User: Here are a YdhG-like domain-containing protein from Schleiferilactobacillus and a 75-residue minibinder designed against it.

Target: MPEKPEVKDIQDYLNQASVDARPLLTALDHFINEEWPGAEPTIKYGQPFYLLNGQRLSIAAYQKHVSVSSNQDVPQKLAAEFTKGGYDVGAKRVNIAFHQDIPEELLHQWLQHIIQSVEA

Starting binder: QYFIKFDKKGNPIYDKELKKKAYKKLKGIGVDDFIADIFFDELDNYIKEYKLKTKKEVNKLFDYLFEDFKRYVKQ

Predicted structure:
Amino acid sequence: MPEKPEVKDIQDYLNQASVDARPLLTALDHFINEEWPGAEPTIKYGQPFYLLNGQRLSIAAYQKHVSVSSNQDVPQKLAAEFTKGGYDVGAKRVNIAFHQDIPEELLHQWLQHIIQSVEA
Amino acid sequence: QYFIKFDKKGNPIYDKELKKKAYKKLKGIGVDDFIADIFFDELDNYIKEYKLKTKKEVNKLFDYLFEDFKRYVKQ
């Protein structure tokens, strides 16, 4: 069975990340802090969350990718754009493989959608 | 409890009705769709990482992760 290490804060999560995942996680944390400076960073369910005005975003590293997830859907138009760019996308998440670039423009647009959404 | 299949890449494929039942169980402890999706992302990842092949193994993992998530909801 998996053993989930205790994580105190986002820096601790980054420090515990695999060598392969840490650069992407660090870049995503930085990107989110710059794009959403008012959000409260915290740990929930053992992974980074960013919270403001009822909106929630999370990042999590898995075997070969980082997932960026939110309580808000990826709008269908953006989902198509992510797919065209080669990113695996679900209803509420985008997967970025460790060797892919962060899709900054598309992720900015999704984040703006999240920020502007009414509390669910 | 939860039956799965695997695609050619080893990714789990859940039976639709069983996945609906699992979502209902997760929502019953107070998580929303967002947290439920995270649960399945973790489940999928661990099934793949540990190369679990049997319904018994997957059900044990499901129960373990379900209890883990319950602790966070009650915090």

How does the binder sit?

Model: All structures and effects here come from computation, not experiment. The binder's second helix lays F34, I35 and I38 against target F49, while D32, D41 and E42 form salt bridges with target R56, R93 and K4, respectively. On its third helix, F69, Y72 and V73 gather around target Y45, and L61 and Y64 meet the target's N-terminus.

User: Each round mutates the best binder so far, the template. After I38G, does it bind more or less avidly?

Model: Far less avidly, the prediction says. I38 rests against target F49, and with glycine no reliable binding arrangement emerges. Losing that hydrophobic contact and loosening the helix could both contribute.

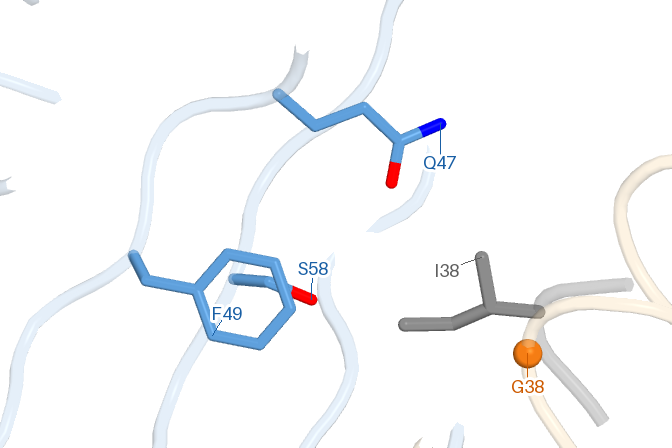
I38G near target Q47, F49 and S58, with the old side chain gray, the new one orange and target residues blue. These views use one predicted model apiece and draw its polar contacts as dashes; the description keeps to bonds found in a majority of the models.

User: Is Y72F deleterious to binding?

Model: No, it is predicted to be neutral, so the template stays. Either ring lies against target Y45, suggesting the hydroxyl adds little.

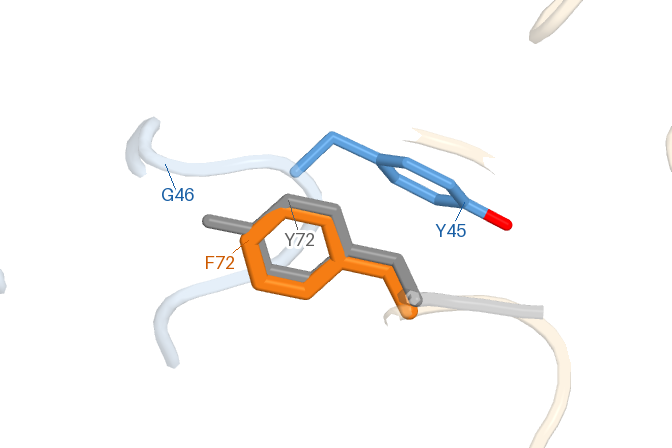
Y72F with target Y45 and G46.

User: Compared with the template, does Y46L improve binding?

Model: No, predicted binding is on a par, and Y46 stays. Tyrosine touches target P2 while leucine finds no lasting partner, so that contact appears dispensable here.

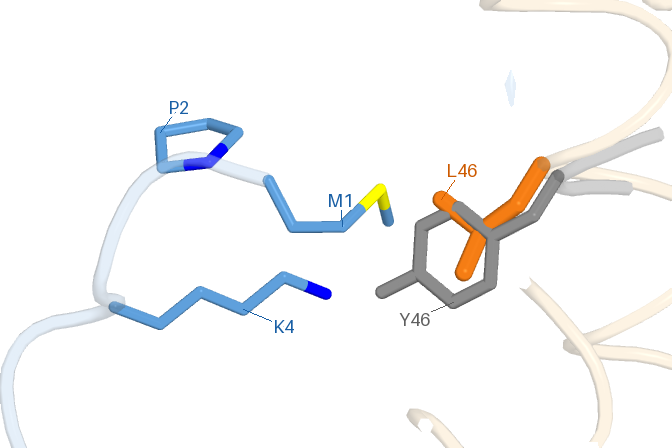
Y46L with target M1, P2 and K4.

User: True or false: D32E, I38L and E42D together would cost some binding.

Model: True, the model has binding falling, and the set is dropped. E32 and D42 preserve the salt bridges to target R56 and K4, and D42 adds a hydrogen bond to target Y62. L38 only grazes target Q47, F49 and S69. Looser packing may matter, but no mutation can be singled out.

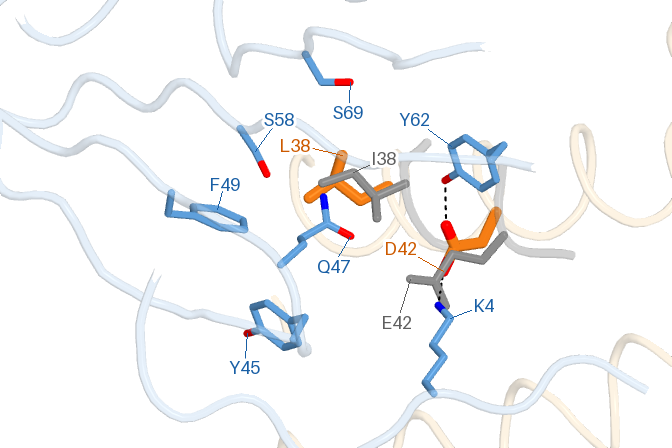
E42D and I38L with target K4, Q47, F49, Y62 and S69.

User: Does L61A make binding more or less avid?

Model: More avid, by prediction, and this becomes the template. Alanine gives up most of leucine's contact with target M1, and binder E49 eases off target Q63. However, binder E42 gains hydrogen bonds to target Q47 and Y62, and binder N45 to target Q63. The smaller side chain may let the second helix settle differently.

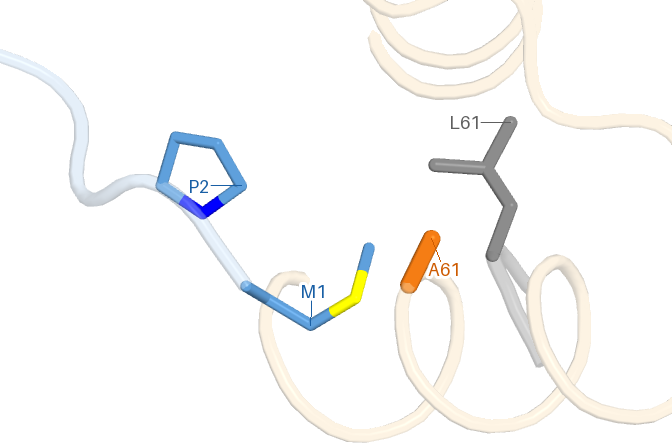
L61A with target M1 and P2.

User: Does D68E harm binding?

Model: No, it is predicted to help, and it joins the template. D68 has no stable target partner, and E68 approaches target E6, a like charge, so direct contacts don't explain the gain. Nearby, binder V73 picks up target Y45 while Y72 leaves target K44. Glutamate's greater liking for helices might contribute.

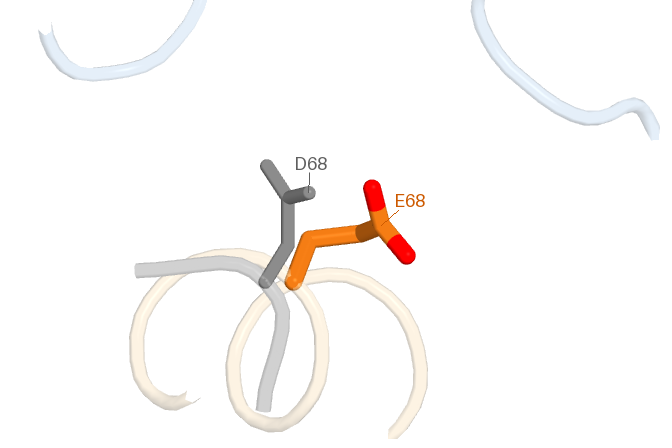
D68E, with no target residue close enough to draw.

User: Does K53T improve on the template?

Model: No, computed binding is about level, so it is not kept. Neither residue at this loop position holds on to the target.

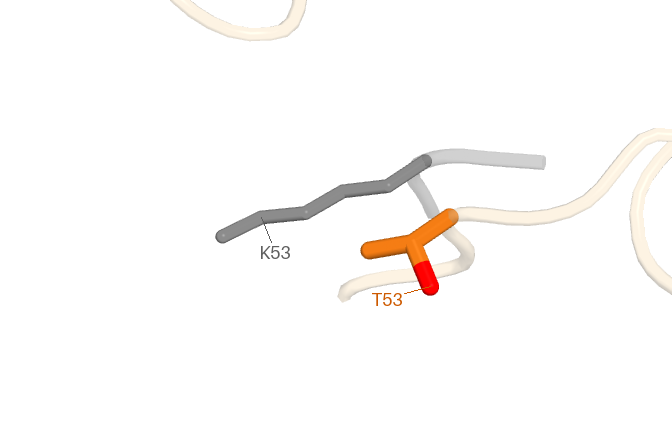
K53T, with no target residue near enough to show.

User: True or false: D41N would sacrifice some binding.

Model: True, predicted binding drops, so D41 stays. The aspartate lies against target Y62 and forms a salt bridge with target R93, whereas asparagine only brushes them. Since the side chains are similar in size, the charge is probably what counts.

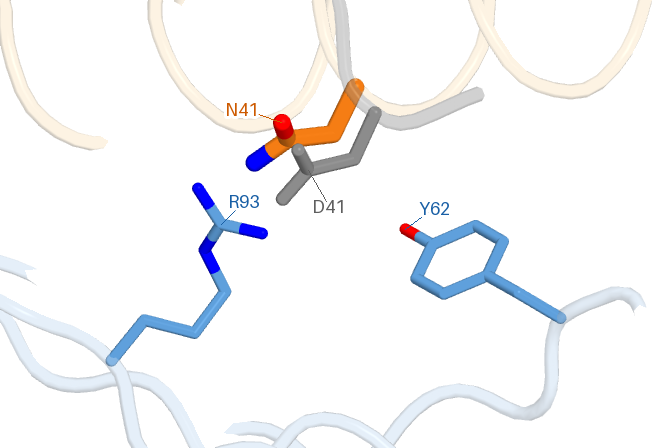
D41N with target Y62 and R93.

User: With D37E, is binding more or less avid?

Model: Apparently neither; the prediction hardly moves, and the template stands. D37 has no regular target contact, and the longer glutamate just skims target K92 without forming a salt bridge.

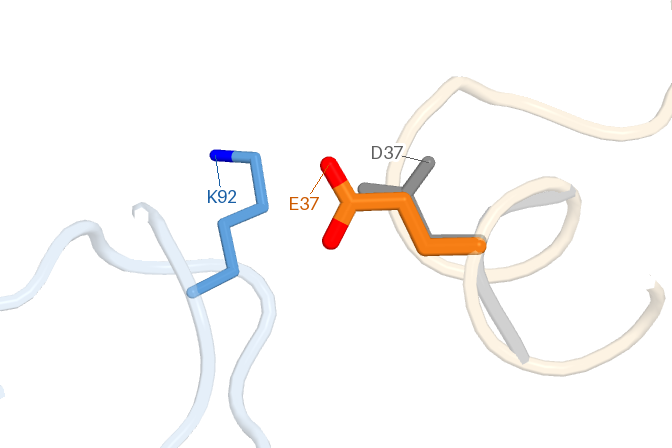
D37E with target K92.

User: Is Y50F detrimental?

Model: No, it is modelled as neutral and left out. Both rings rest on target P2, a contact that seems not to need the hydroxyl.

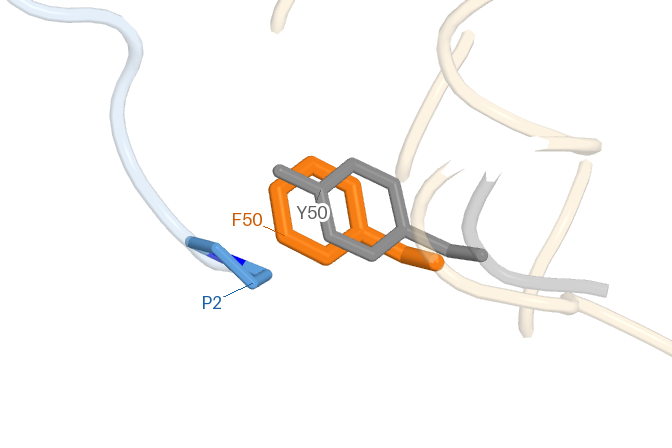
Y50F with target P2.

User: Does combining D32P, E49H and R71A improve binding over the template?

Model: No, predicted binding declines, and the set is discarded. P32 loses the salt bridge to target R56, and A71 the one to target E6. H49, like the glutamate, scarcely reaches target Q63. Binder I38 also slips from target F49 to S69. The lost charge pairs are plausible causes, though their effects cannot be separated.

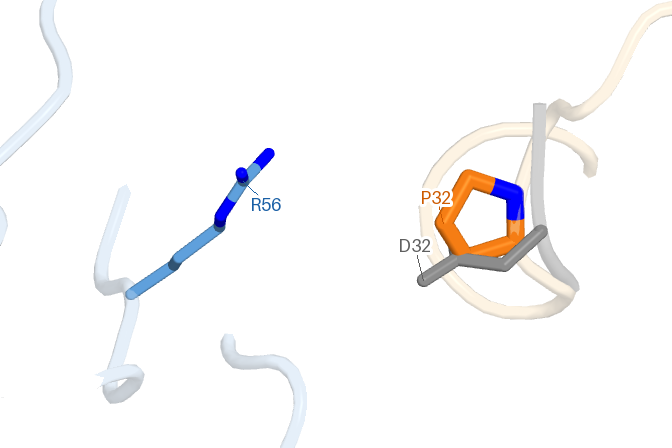
D32P with target R56.

User: True or false: Y72K would give up some binding.

Model: True, the predicted loss is large, so Y72 stays. Tyrosine covers target Y45 and G46, while lysine reaches only Y45. Binder E42 and N45 also lose hydrogen bonds to target Q47 and Q63. Given that phenylalanine is tolerated, this site seems to favor an aromatic ring over a flexible, charged chain.

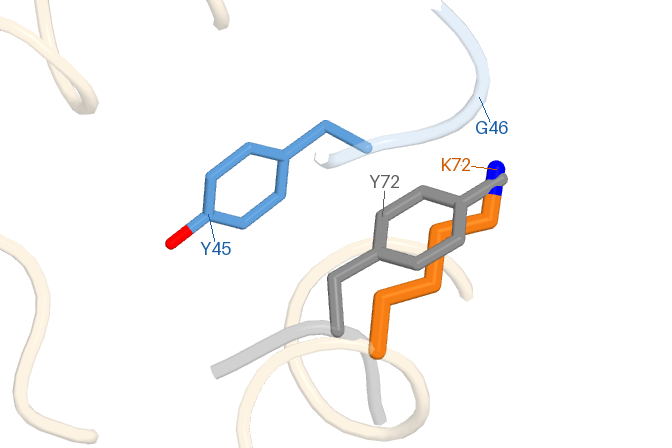
Y72K with target Y45 and G46.

User: After F34S, E42Y and Y64R, is binding more or less avid?

Model: Much less avid in the model, and none is kept. F34 nestles among target F49, R56, S69, S70 and N71; serine retains only N71 and a hydrogen bond to R56. Y42 hydrogen-bonds to target Q47 and the Y45 backbone but forfeits the K4 salt bridge. R64 trades tyrosine's contacts with target E3 and the K4 backbone for M1. The new hydrogen bonds apparently cannot offset the combined losses.

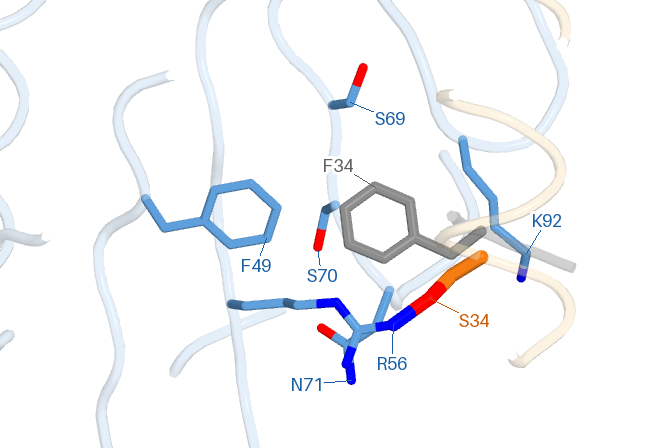
F34S with target F49, R56, S69, S70 and N71.

User: Are F34L, Y64E and R71A together deleterious?

Model: Yes, severely so by prediction, and the template stands. L34 keeps only target R56 and N71 from the ring's contacts, E64 lets go of the target's N-terminal stretch, and A71 cannot pair with target E6. The binder shifts, breaking its D32 and E42 salt bridges. Losing aromatic anchors may unseat it, but the blame cannot be apportioned.

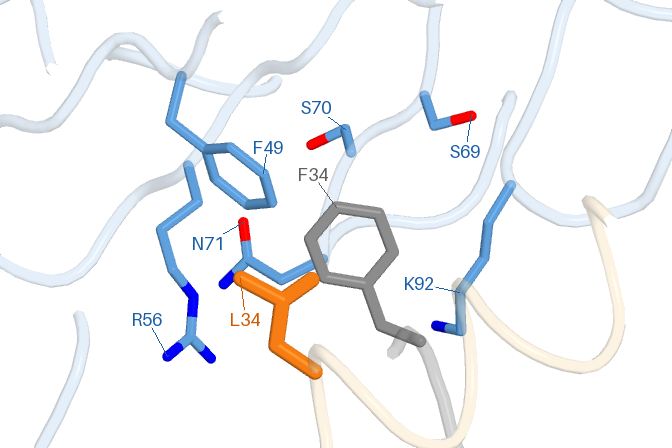
F34L with target F49, R56, S69, S70 and N71.

User: Against the template, does F34Y improve binding?

Model: No, computed binding declines, so F34 stays. Tyrosine keeps the ring's contacts and adds a hydrogen bond to target S58, but binder I38 loses target F49. Accommodating the hydroxyl may disturb the neighboring packing.

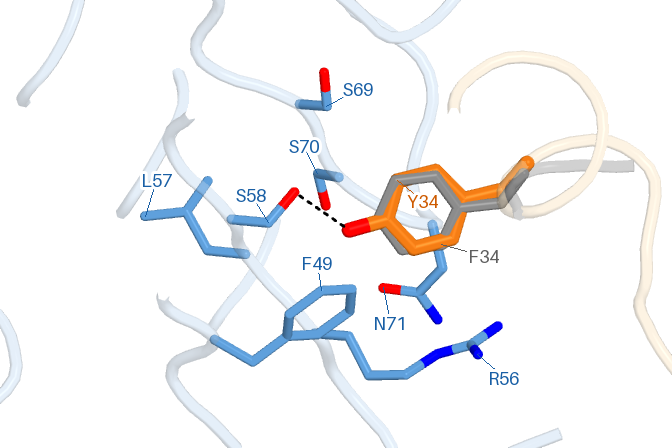
F34Y with target F49, R56, S58, S69, S70 and N71.

User: True or false: F69I would cost binding.

Model: True, a great deal in the prediction, so F69 remains. Isoleucine still touches target Y45, yet binder D41 leaves target Y62, and binder E42 and N45 lose hydrogen bonds to target Q47 and Q63. The flat ring may brace the binder's helices in a way a branched side chain cannot.

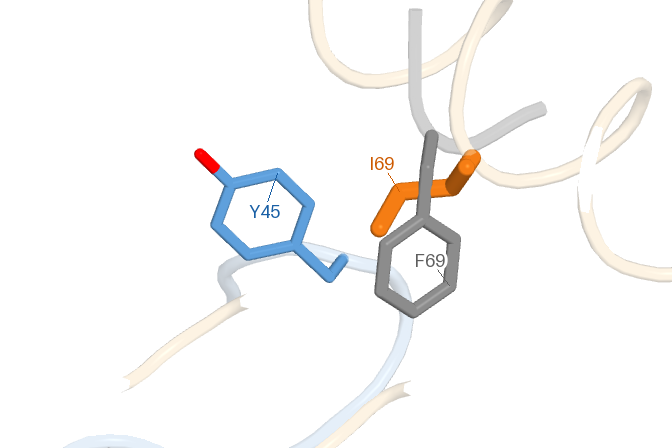
F69I with target Y45.

User: After F3Y, I38L and A61L, does it bind more or less avidly?

Model: More avidly, the model suggests, making this the template. Position 3 stays clear of the target, and L38 sits against target F49 as isoleucine does. L61 now meets target P2, where alanine merely brushes M1. Binder K9 gains a salt bridge to target D88, Y46 reaches target Y62, and E49 hydrogen-bonds to the target Q63 backbone, although E42 loses its hydrogen bonds to target Q47 and Y62. No single mutation can take the credit, and the earlier rounds with I38L and L61A suggest context matters.

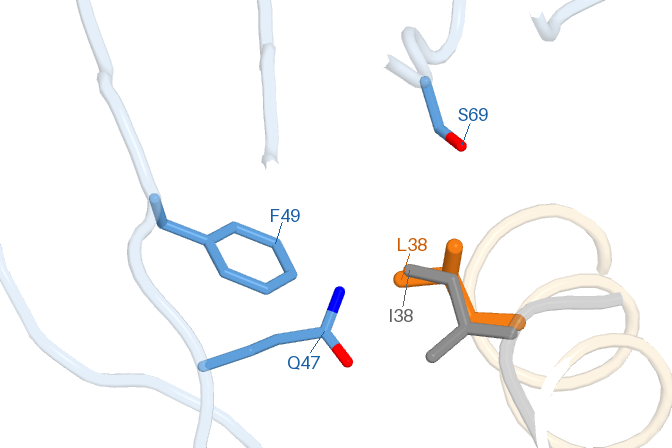
I38L with target Q47, F49 and S69.

User: Which design is best overall?

Model: That template, which has a confidently modelled interface and is predicted to bind far better than the start. It carries F3Y, I38L and D68E, with position 61 back at leucine.

Final binder: QYYIKFDKKGNPIYDKELKKKAYKKLKGIGVDDFIADLFFDELDNYIKEYKLKTKKEVNKLFDYLFEEFKRYVKQ

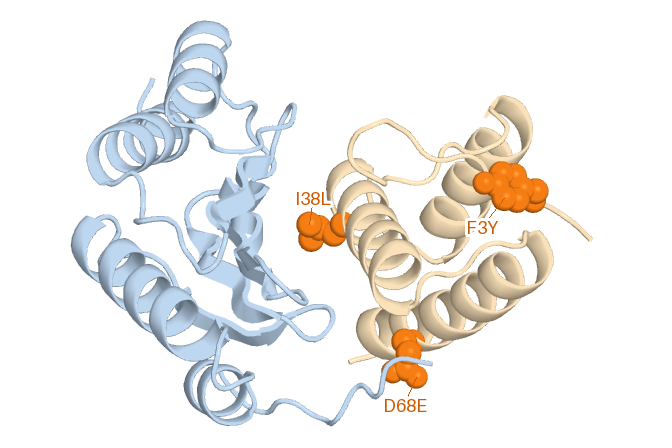
The final complex, with the target pale blue, the binder pale orange and side chains that differ from the start as orange spheres.

User: What does this target want from a binder?

Model: The predictions favor hydrophobic packing around target F49 and Y45. At F49, that means phenylalanine at binder position 34, with isoleucine or, in the right context, leucine at 38. At Y45, it means phenylalanine at 69 and tyrosine or phenylalanine at 72.

They also favor acidic partners for the target's positive charges, most clearly binder D41 for target R93. The support for binder D32 and E42 facing target R56 and K4, for R71 facing target E6, and for Y64 along the target's N-terminus comes only from combined mutations. Binder positions 37, 46, 50 and 53 tolerate the substitutions tried, and glutamate is preferred to aspartate at 68.

The predictions argue against glycine at 38, a neutral amide at 41, an added hydroxyl at 34, and giving up the rings at 69 or 72. An extra hydrogen bond appears to be a poor trade when it disturbs the central packing.